# Side-chain replacements in a minibinder for a WYL domain-containing protein

The target is a WYL domain-containing protein from Parabacteroides.

Target sequence: MNRIDTILEKERTNTDRIFLYLKEDRLMAFGYSAYFATWLFPELEVIRGSTSEGVKFVYIYFPAASLFSLSDRMTALVGDEYIEIIVPEKINSYREQFEAWMNNIKK

Starting binder: SKRFLLKDQVPEFERKLEKVGGYRLLGRLGEKERNRRVDSIVEEIAEEKGFTEIAAELLKELMRVMAVILIAQ

Co-folded model of the target and the binder:
């Protein structure tokens, strides 16, 4: 169970971590998690998508090798539905920066 | 359900790998055979630690990538 609607709803309240999902043998991060991933890896290609209902979103493919290198200095928890990377900084101001970032990408 | 620290699983993998030939064995195998060996070791870890089947499959994908990195070291 990793429907896009459930993933995006979790990203609406996300403040402090990167959620990674294994899809077709690749790791994906969506929304705010994707935004945080570009802080760690600015060269990541940001990809646009739409739900079947037309809701726009962004995502990235997270390199698995980079996950292992991060696990020594950031908490990475492996669970049933996703991996969580705990980001040390969490502030509401990042949500505003994310919204500006999203607007630039959508254009 | 249980969550586990990714960084703890690398030492466990290495310990079990040494019992069956270490990175030298993995480095001689083709990708298919290497992945089968990696998967077998991860299945053992998952059973011992009580990981779900879904979490074990995720760890297999991660350890397949890690094995390539570790062979190169």
């Amino acid at each position: 169970m990793n429907r896009i609607d459930t993933i995006l709803e979790k990203e609406r309240t996300n403040t402090d971590r990167i959620f990674l999902y294994l899809k077709e043998d690749r790791l994906m991060a969506f929304g705010y998690s994707a935004y945080f991933a570009t802080w760690l890896f600015p060269e990541l290609e940001v990809i646009r998508g739409s739900t079947s209902e037309g809701v726009k979103f962004v995502y990235i493919y997270f390199p698995a090798a980079s996950l292992f290198s991060l696990s020594d200095r950031m908490t990475a928890l492996v669970g049933d539905e996703y991996i969580e990377i705990i980001v040390p900084e969490k502030i509401n101001s990042y949500r505003e920066q994310f919204e500006a970032w999203m607007n630039n990408i959508k254009k | 359900s249980k969550r586990f620290l990714l960084k703890d699983q690398v030492p466990e993998f290495e310990r079990k790998l040494e019992k069956v030939g270490g990175y030298r064995l993995l480095g001689r195998l083709g990708e298919k055979e290497r992945n089968r060996r990696v998967d077998s070791i991860v299945e053992e870890i998952a059973e011992e630690k009580g990981f779900t089947e879904i979490a074990a499959e995720l760890l297999k994908e991660l350890m397949r990538v890690m094995a390539v990195i570790l062979i190169a070291q």

Every structure and binding outcome described here is a computational prediction, not a measurement.

## L5Y

What happens when the binder's loop residue L5 becomes tyrosine?

Result: Predicted binding is about the same, so the starting design remains the template, the best design so far. Y5 lies against target T75 and L77, but the starting binder cannot be placed reliably, leaving no earlier contacts to compare.

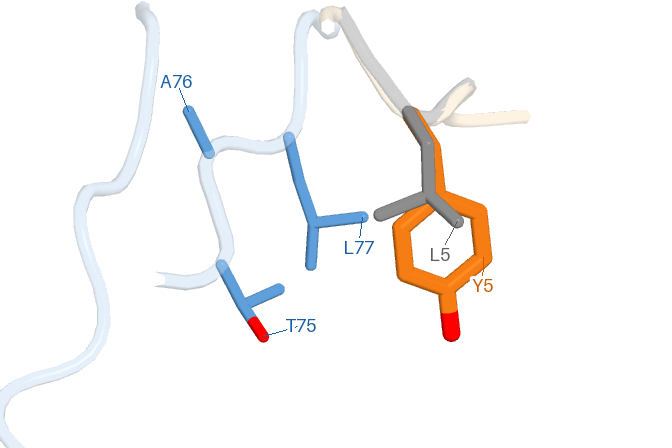
L5Y beside target T75, A76 and L77, with the old side chain gray, the new one orange and target residues blue. The close-ups each come from a single predicted structure, whose polar contacts are dashed; the text goes by what most predictions agree on, which may be fewer bonds.

## V65L

How does the binder fare with a longer leucine replacing V65 in helix 4?

Result: This candidate outperforms the template in silico and takes its place. Where there was no dependable pose, L65 now rests against target D25. Leucine's extra reach may help seat the helix.

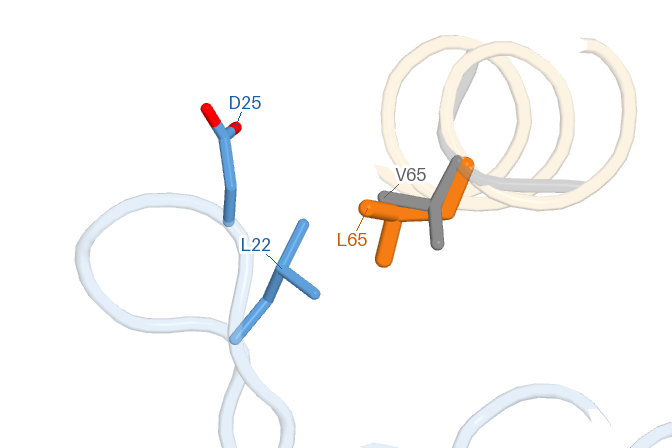
V65L near target L22 and D25, with the old binder superimposed on the new pose.

## L62S

What if L62, in the same helix, becomes a small, polar serine?

Result: The candidate is a far poorer predicted binder, and the template stands. L62 nestles against target V78 and I83, whereas the serine variant has no reliable placement. Serine probably leaves this hydrophobic patch uncovered.

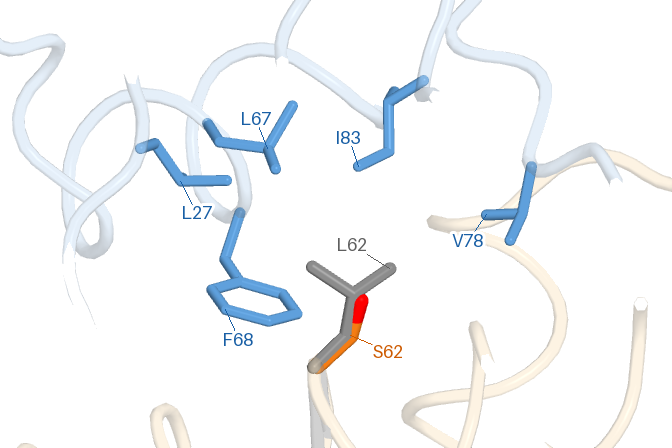
L62S superimposed on the earlier pose, with target L27, L67, F68, V78 and I83.

## L6F

What does phenylalanine do in place of binder L6, in helix 1?

Result: The replacement is predicted to be harmful and is dropped. L6 fits among target L67, F68, S71, A76 and V78, with a backbone hydrogen bond to A76. With F6 the pose becomes uncertain, perhaps because the rigid ring is too bulky for this site.

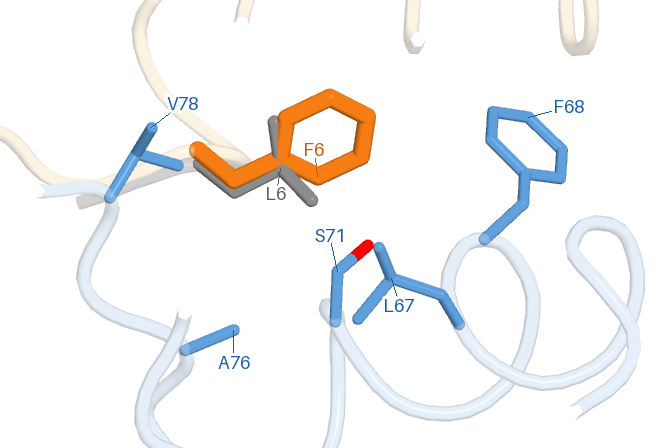
L6F with target L67, F68, S71, A76 and V78.

## L62E

How does glutamate compare with leucine at binder position 62?

Result: The candidate is predicted to bind far more weakly, so L62 stays. Leucine's packing on target V78 and I83 again gives way to an unresolved pose. Taken with serine, this suggests that the position needs nonpolar character as well as length.

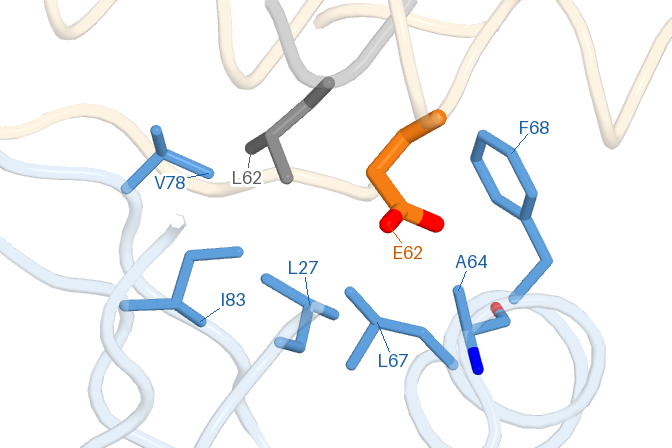
L62E with target L27, A64, L67, F68, V78 and I83.

## M66V

What follows from exchanging binder M66, in helix 4, for valine?

Result: This candidate underperforms in silico and is set aside. M66 leans on target F68, while the valine variant cannot be positioned with confidence. A short, branched side chain may struggle to reach the ring.

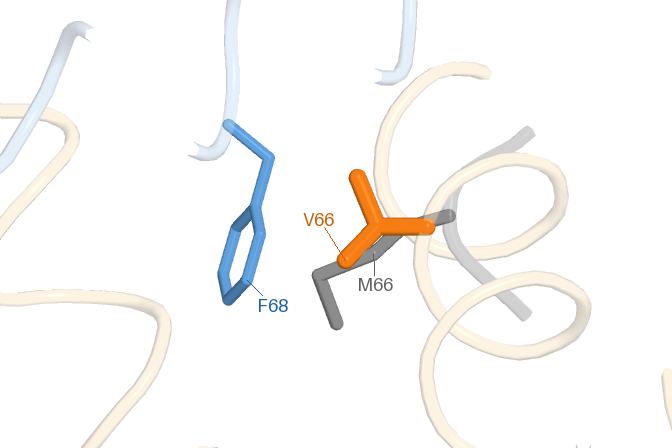
M66V with target F68.

## E61V

And what does valine do in place of binder E61, also in helix 4?

Result: It gives a better predicted binder, which becomes the template. Both side chains touch target L22, and binder L62 gains contact with target L27. Valine plausibly suits the nonpolar L22 better than a charged glutamate does.

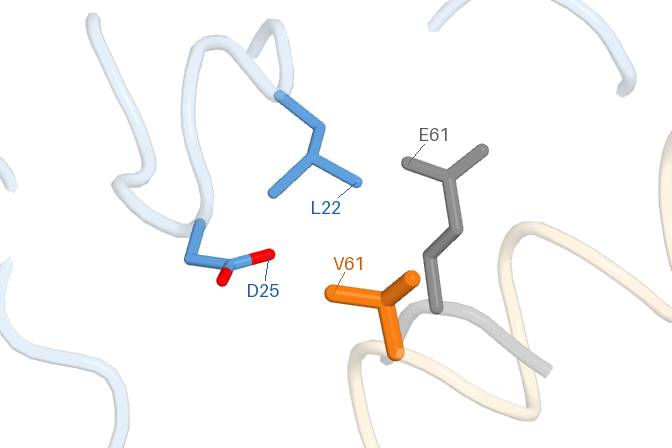
E61V with target L22 and D25.

## V61F

What if the binder's new V61 grows into phenylalanine?

Result: The replacement is predicted to be harmless but no help, so V61 stays. The ring keeps target L22 and adds D25, L27 and A64. Binder T52 gains target D80 and binder L58 gains target I83, but binder L62, M63 and I69 lose target L27, F68 and A64, respectively. The gains and losses may cancel.

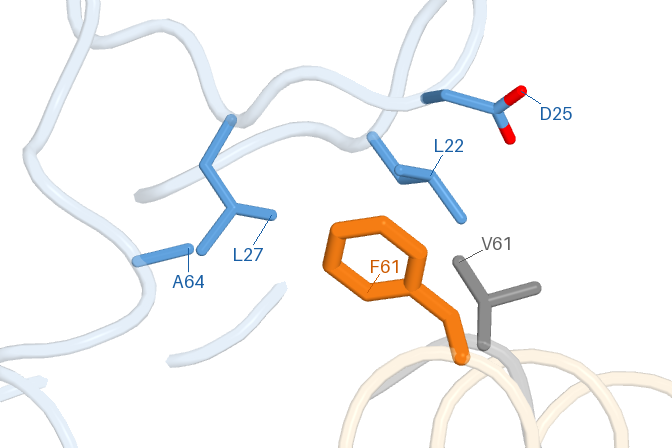
V61F with target L22, D25, L27 and A64.

## L58I

Does it matter if binder L58, in helix 4, becomes its isomer isoleucine?

Result: The candidate is predicted to bind more tightly and is the new template. Either residue sits against target L22 and V78, so the contacts do not explain the gain.

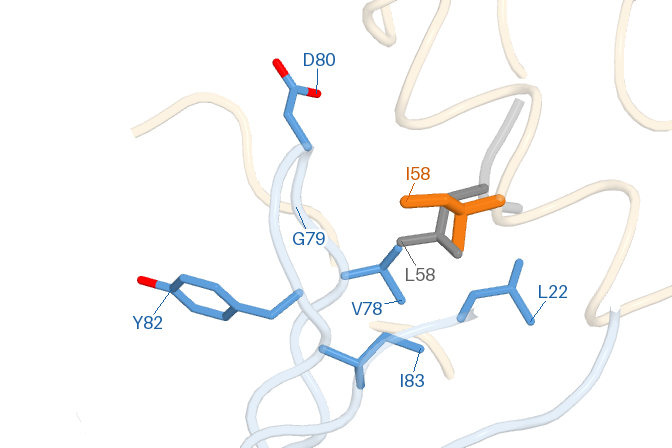
L58I with target L22, V78, G79, D80, Y82 and I83.

## M66R

How does arginine fare in place of binder M66?

Result: The replacement is predicted to be helpful and is carried forward. Like methionine, arginine lies against target F68. It has the reach that valine lacks, and its positive charge may interact favorably with the aromatic ring.

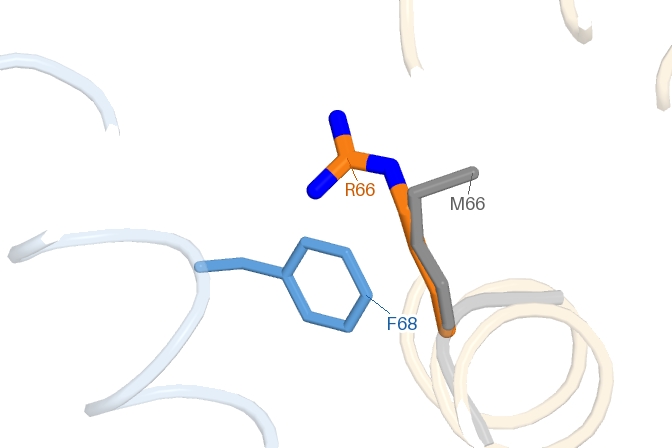
M66R with target F68.

## R66G

What happens when glycine replaces that arginine?

Result: The candidate underperforms the template in silico, and R66 stays. G66 only grazes target F68. Binder L6 loses target V78, binder L62 loses target F68, and binder R3 nears the like-charged target R17. Lost packing is a likely cause, and glycine may also loosen the helix.

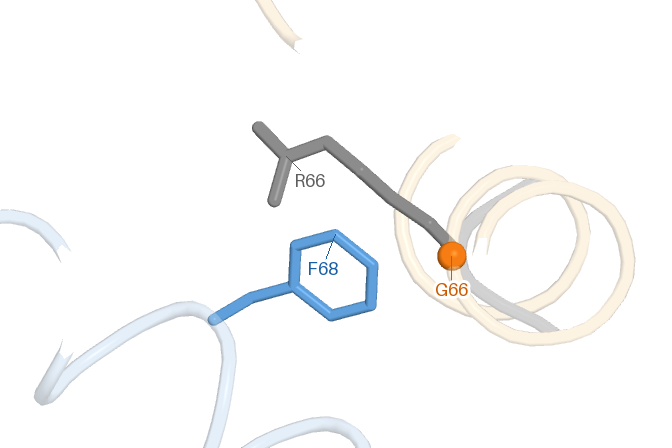
R66G with target F68.

## Q9L

What does leucine do in place of the binder's polar Q9, in helix 1?

Result: This is a better predicted binder and becomes the template. Q9 has no lasting target contact, whereas L9 reaches target V78, plausibly covering hydrophobic surface.

Other contacts shift too. Binder L6 packs against target A76 but leaves target F68, and binder T52 hydrogen-bonds to the backbone of target D80. Binder R3 and F4 stop packing against target V78, and R3 approaches target R17.

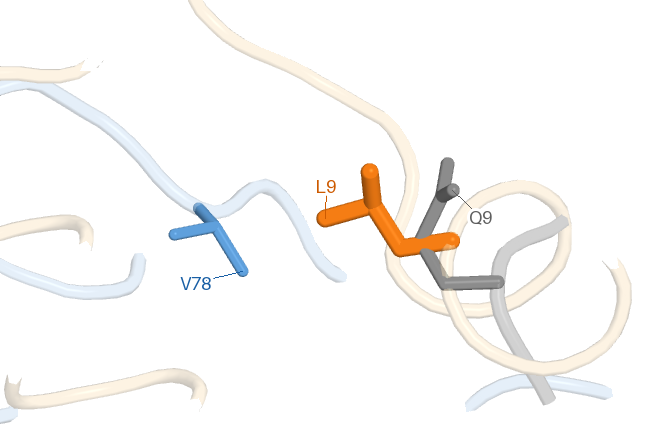
Q9L with target V78.

## I54T

What is the effect of turning binder I54, in helix 4, into threonine?

Result: The candidate performs on a par with the template in silico, and I54 is kept. Isoleucine touches target D80 and E81, threonine only E81. This acidic loop seems not to demand a strongly hydrophobic partner.

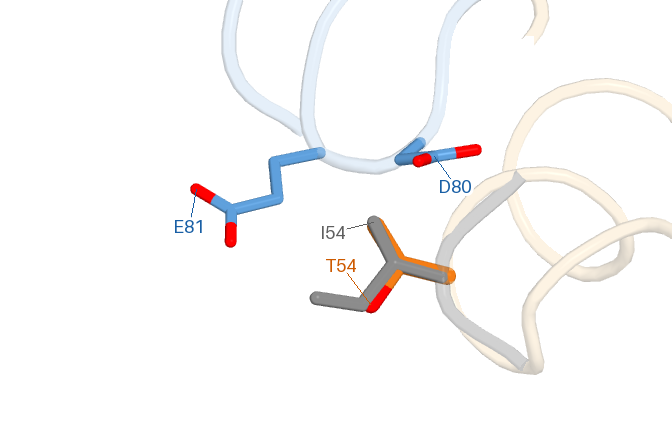
I54T with target D80 and E81.

## L5E

What if the binder's loop carries glutamate in place of L5?

Result: Binding is predicted to be weaker, so the template is unchanged. E5 keeps leucine's contact with target L77 and adds target T75. Binder L6 regains target F68, binder I58 trades target Y82 for V78, and binder I54 loses target E81. The hydrogen bond from binder T52 stays with target D80 but leaves its backbone. A charge against the nonpolar L77 may be the cost, though these shifts blur the explanation.

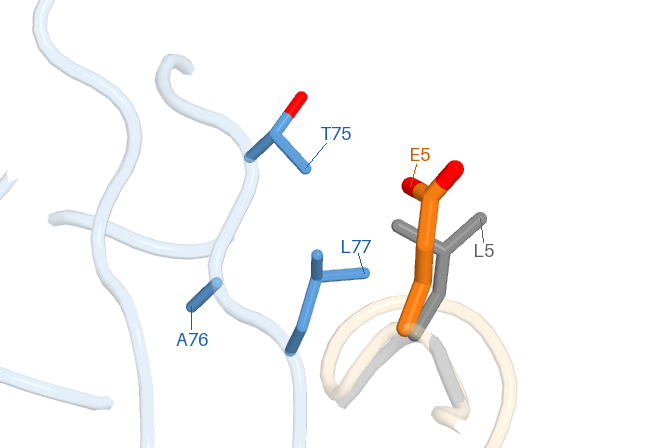
L5E with target T75, A76 and L77.

## S1N

How does asparagine compare with S1 at the binder's N-terminus?

Result: Predicted binding hardly changes, and S1 stays. Both residues merely brush target D80, which suggests that this position contributes little.

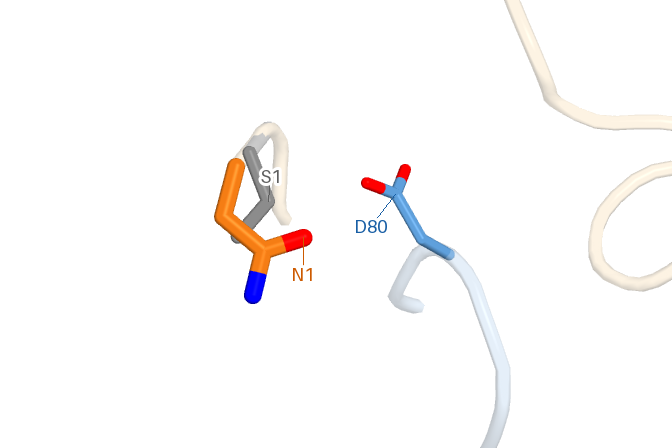
S1N with target D80.

## L5F

What about phenylalanine in place of binder L5?

Result: The replacement is predicted to be neutral and is not adopted. F5 retains target L77 and adds T75, as glutamate does. Their different outcomes suggest that the chemistry facing L77 matters more than reaching T75.

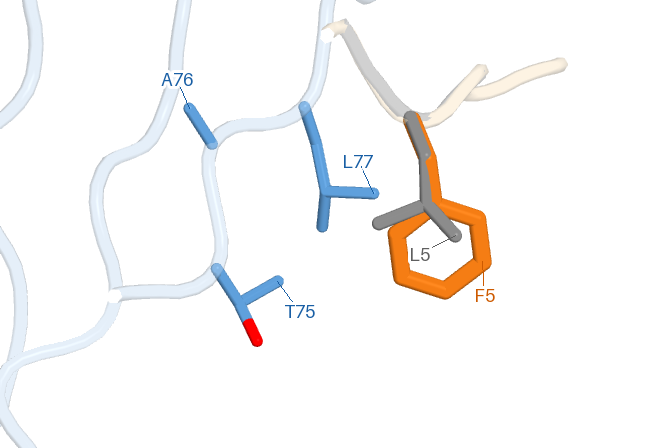
L5F with target T75, A76 and L77.

## L6I

How does the binder respond when L6 becomes isoleucine?

Result: The candidate roughly matches the template in silico, so L6 remains. I6 keeps target L67, S71 and A76, including the backbone hydrogen bond, and adds V78 and I83. Binder I58 gains target V78, while binder L62 loses target L67. The site appears to accept a side chain of leucine's size more readily than a ring.

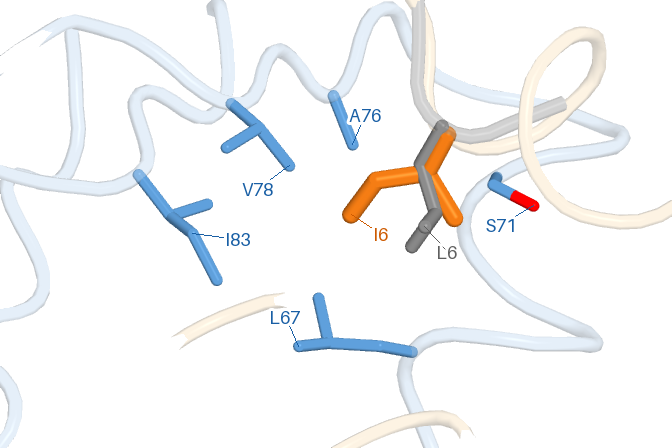
L6I with target L67, S71, A76, V78 and I83.

## F4Y

What does an added hydroxyl do when the binder's loop residue F4 becomes tyrosine?

Result: It makes a poorer predicted binder, and F4 is retained. Both residues form a backbone hydrogen bond with target V78, and binder L6 gains contact with that same valine. These contacts do not account for the decline.

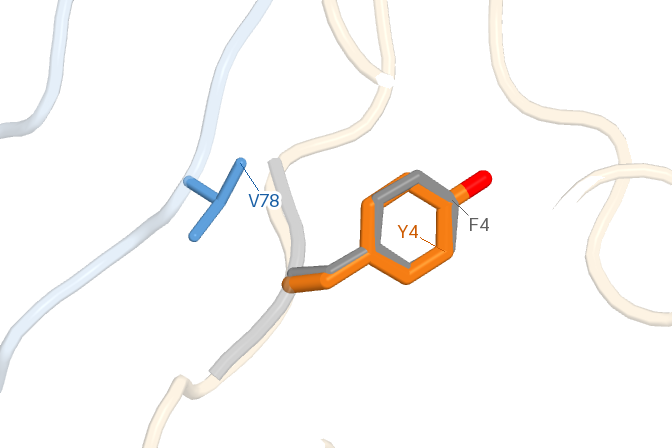
F4Y with target V78.

## Q9L, L58I, E61V, V65L and M66R together

The best design carries these five replacements. It far outperforms the starting binder in silico, and its interface is predicted with confidence.

Final binder: SKRFLLKDLVPEFERKLEKVGGYRLLGRLGEKERNRRVDSIVEEIAEEKGFTEIAAEILKVLMRLRAVILIAQ

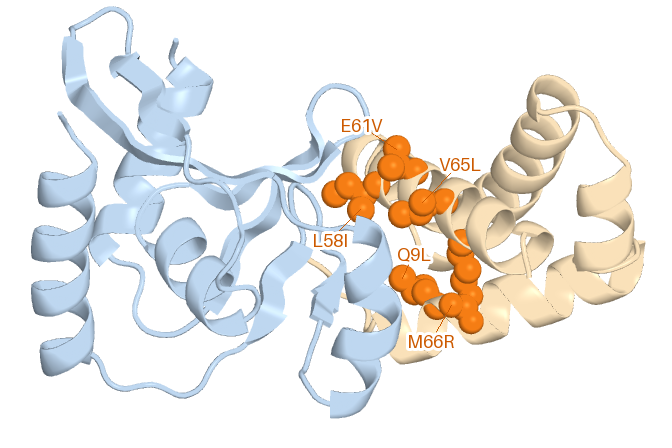
The whole final complex, with the target pale blue, the binder pale orange and side chains that differ from the start as orange spheres.

## What does this target want from a binder?

The predictions favor an aliphatic face on binder helix 4. I58 meets target L22, Y82 and I83, V61 meets target L22 and D25, and L62 covers target L67 and F68. Binder L65 ends up against target A64 and A65, with binder I69 also on A65. Position 66 favors a long side chain against target F68, with arginine the best of those tried.

In binder helix 1, the models favor leucine or isoleucine at position 6, against target L67, S71 and A76, and leucine at 9, against target V78. The backbones of binder F4 and L6 hydrogen-bond to target V78 and A76, respectively. Position 5 accepts leucine or an aromatic ring beside target L77, and binder R3 forms a salt bridge with target E84.

Above all, the predictions argue against serine or glutamate at binder position 62. They also disfavor valine or glycine at 66, phenylalanine at 6, glutamate at 5 and tyrosine at 4. Touching more of the target, as F61 and I6 do, does not by itself bring tighter predicted binding.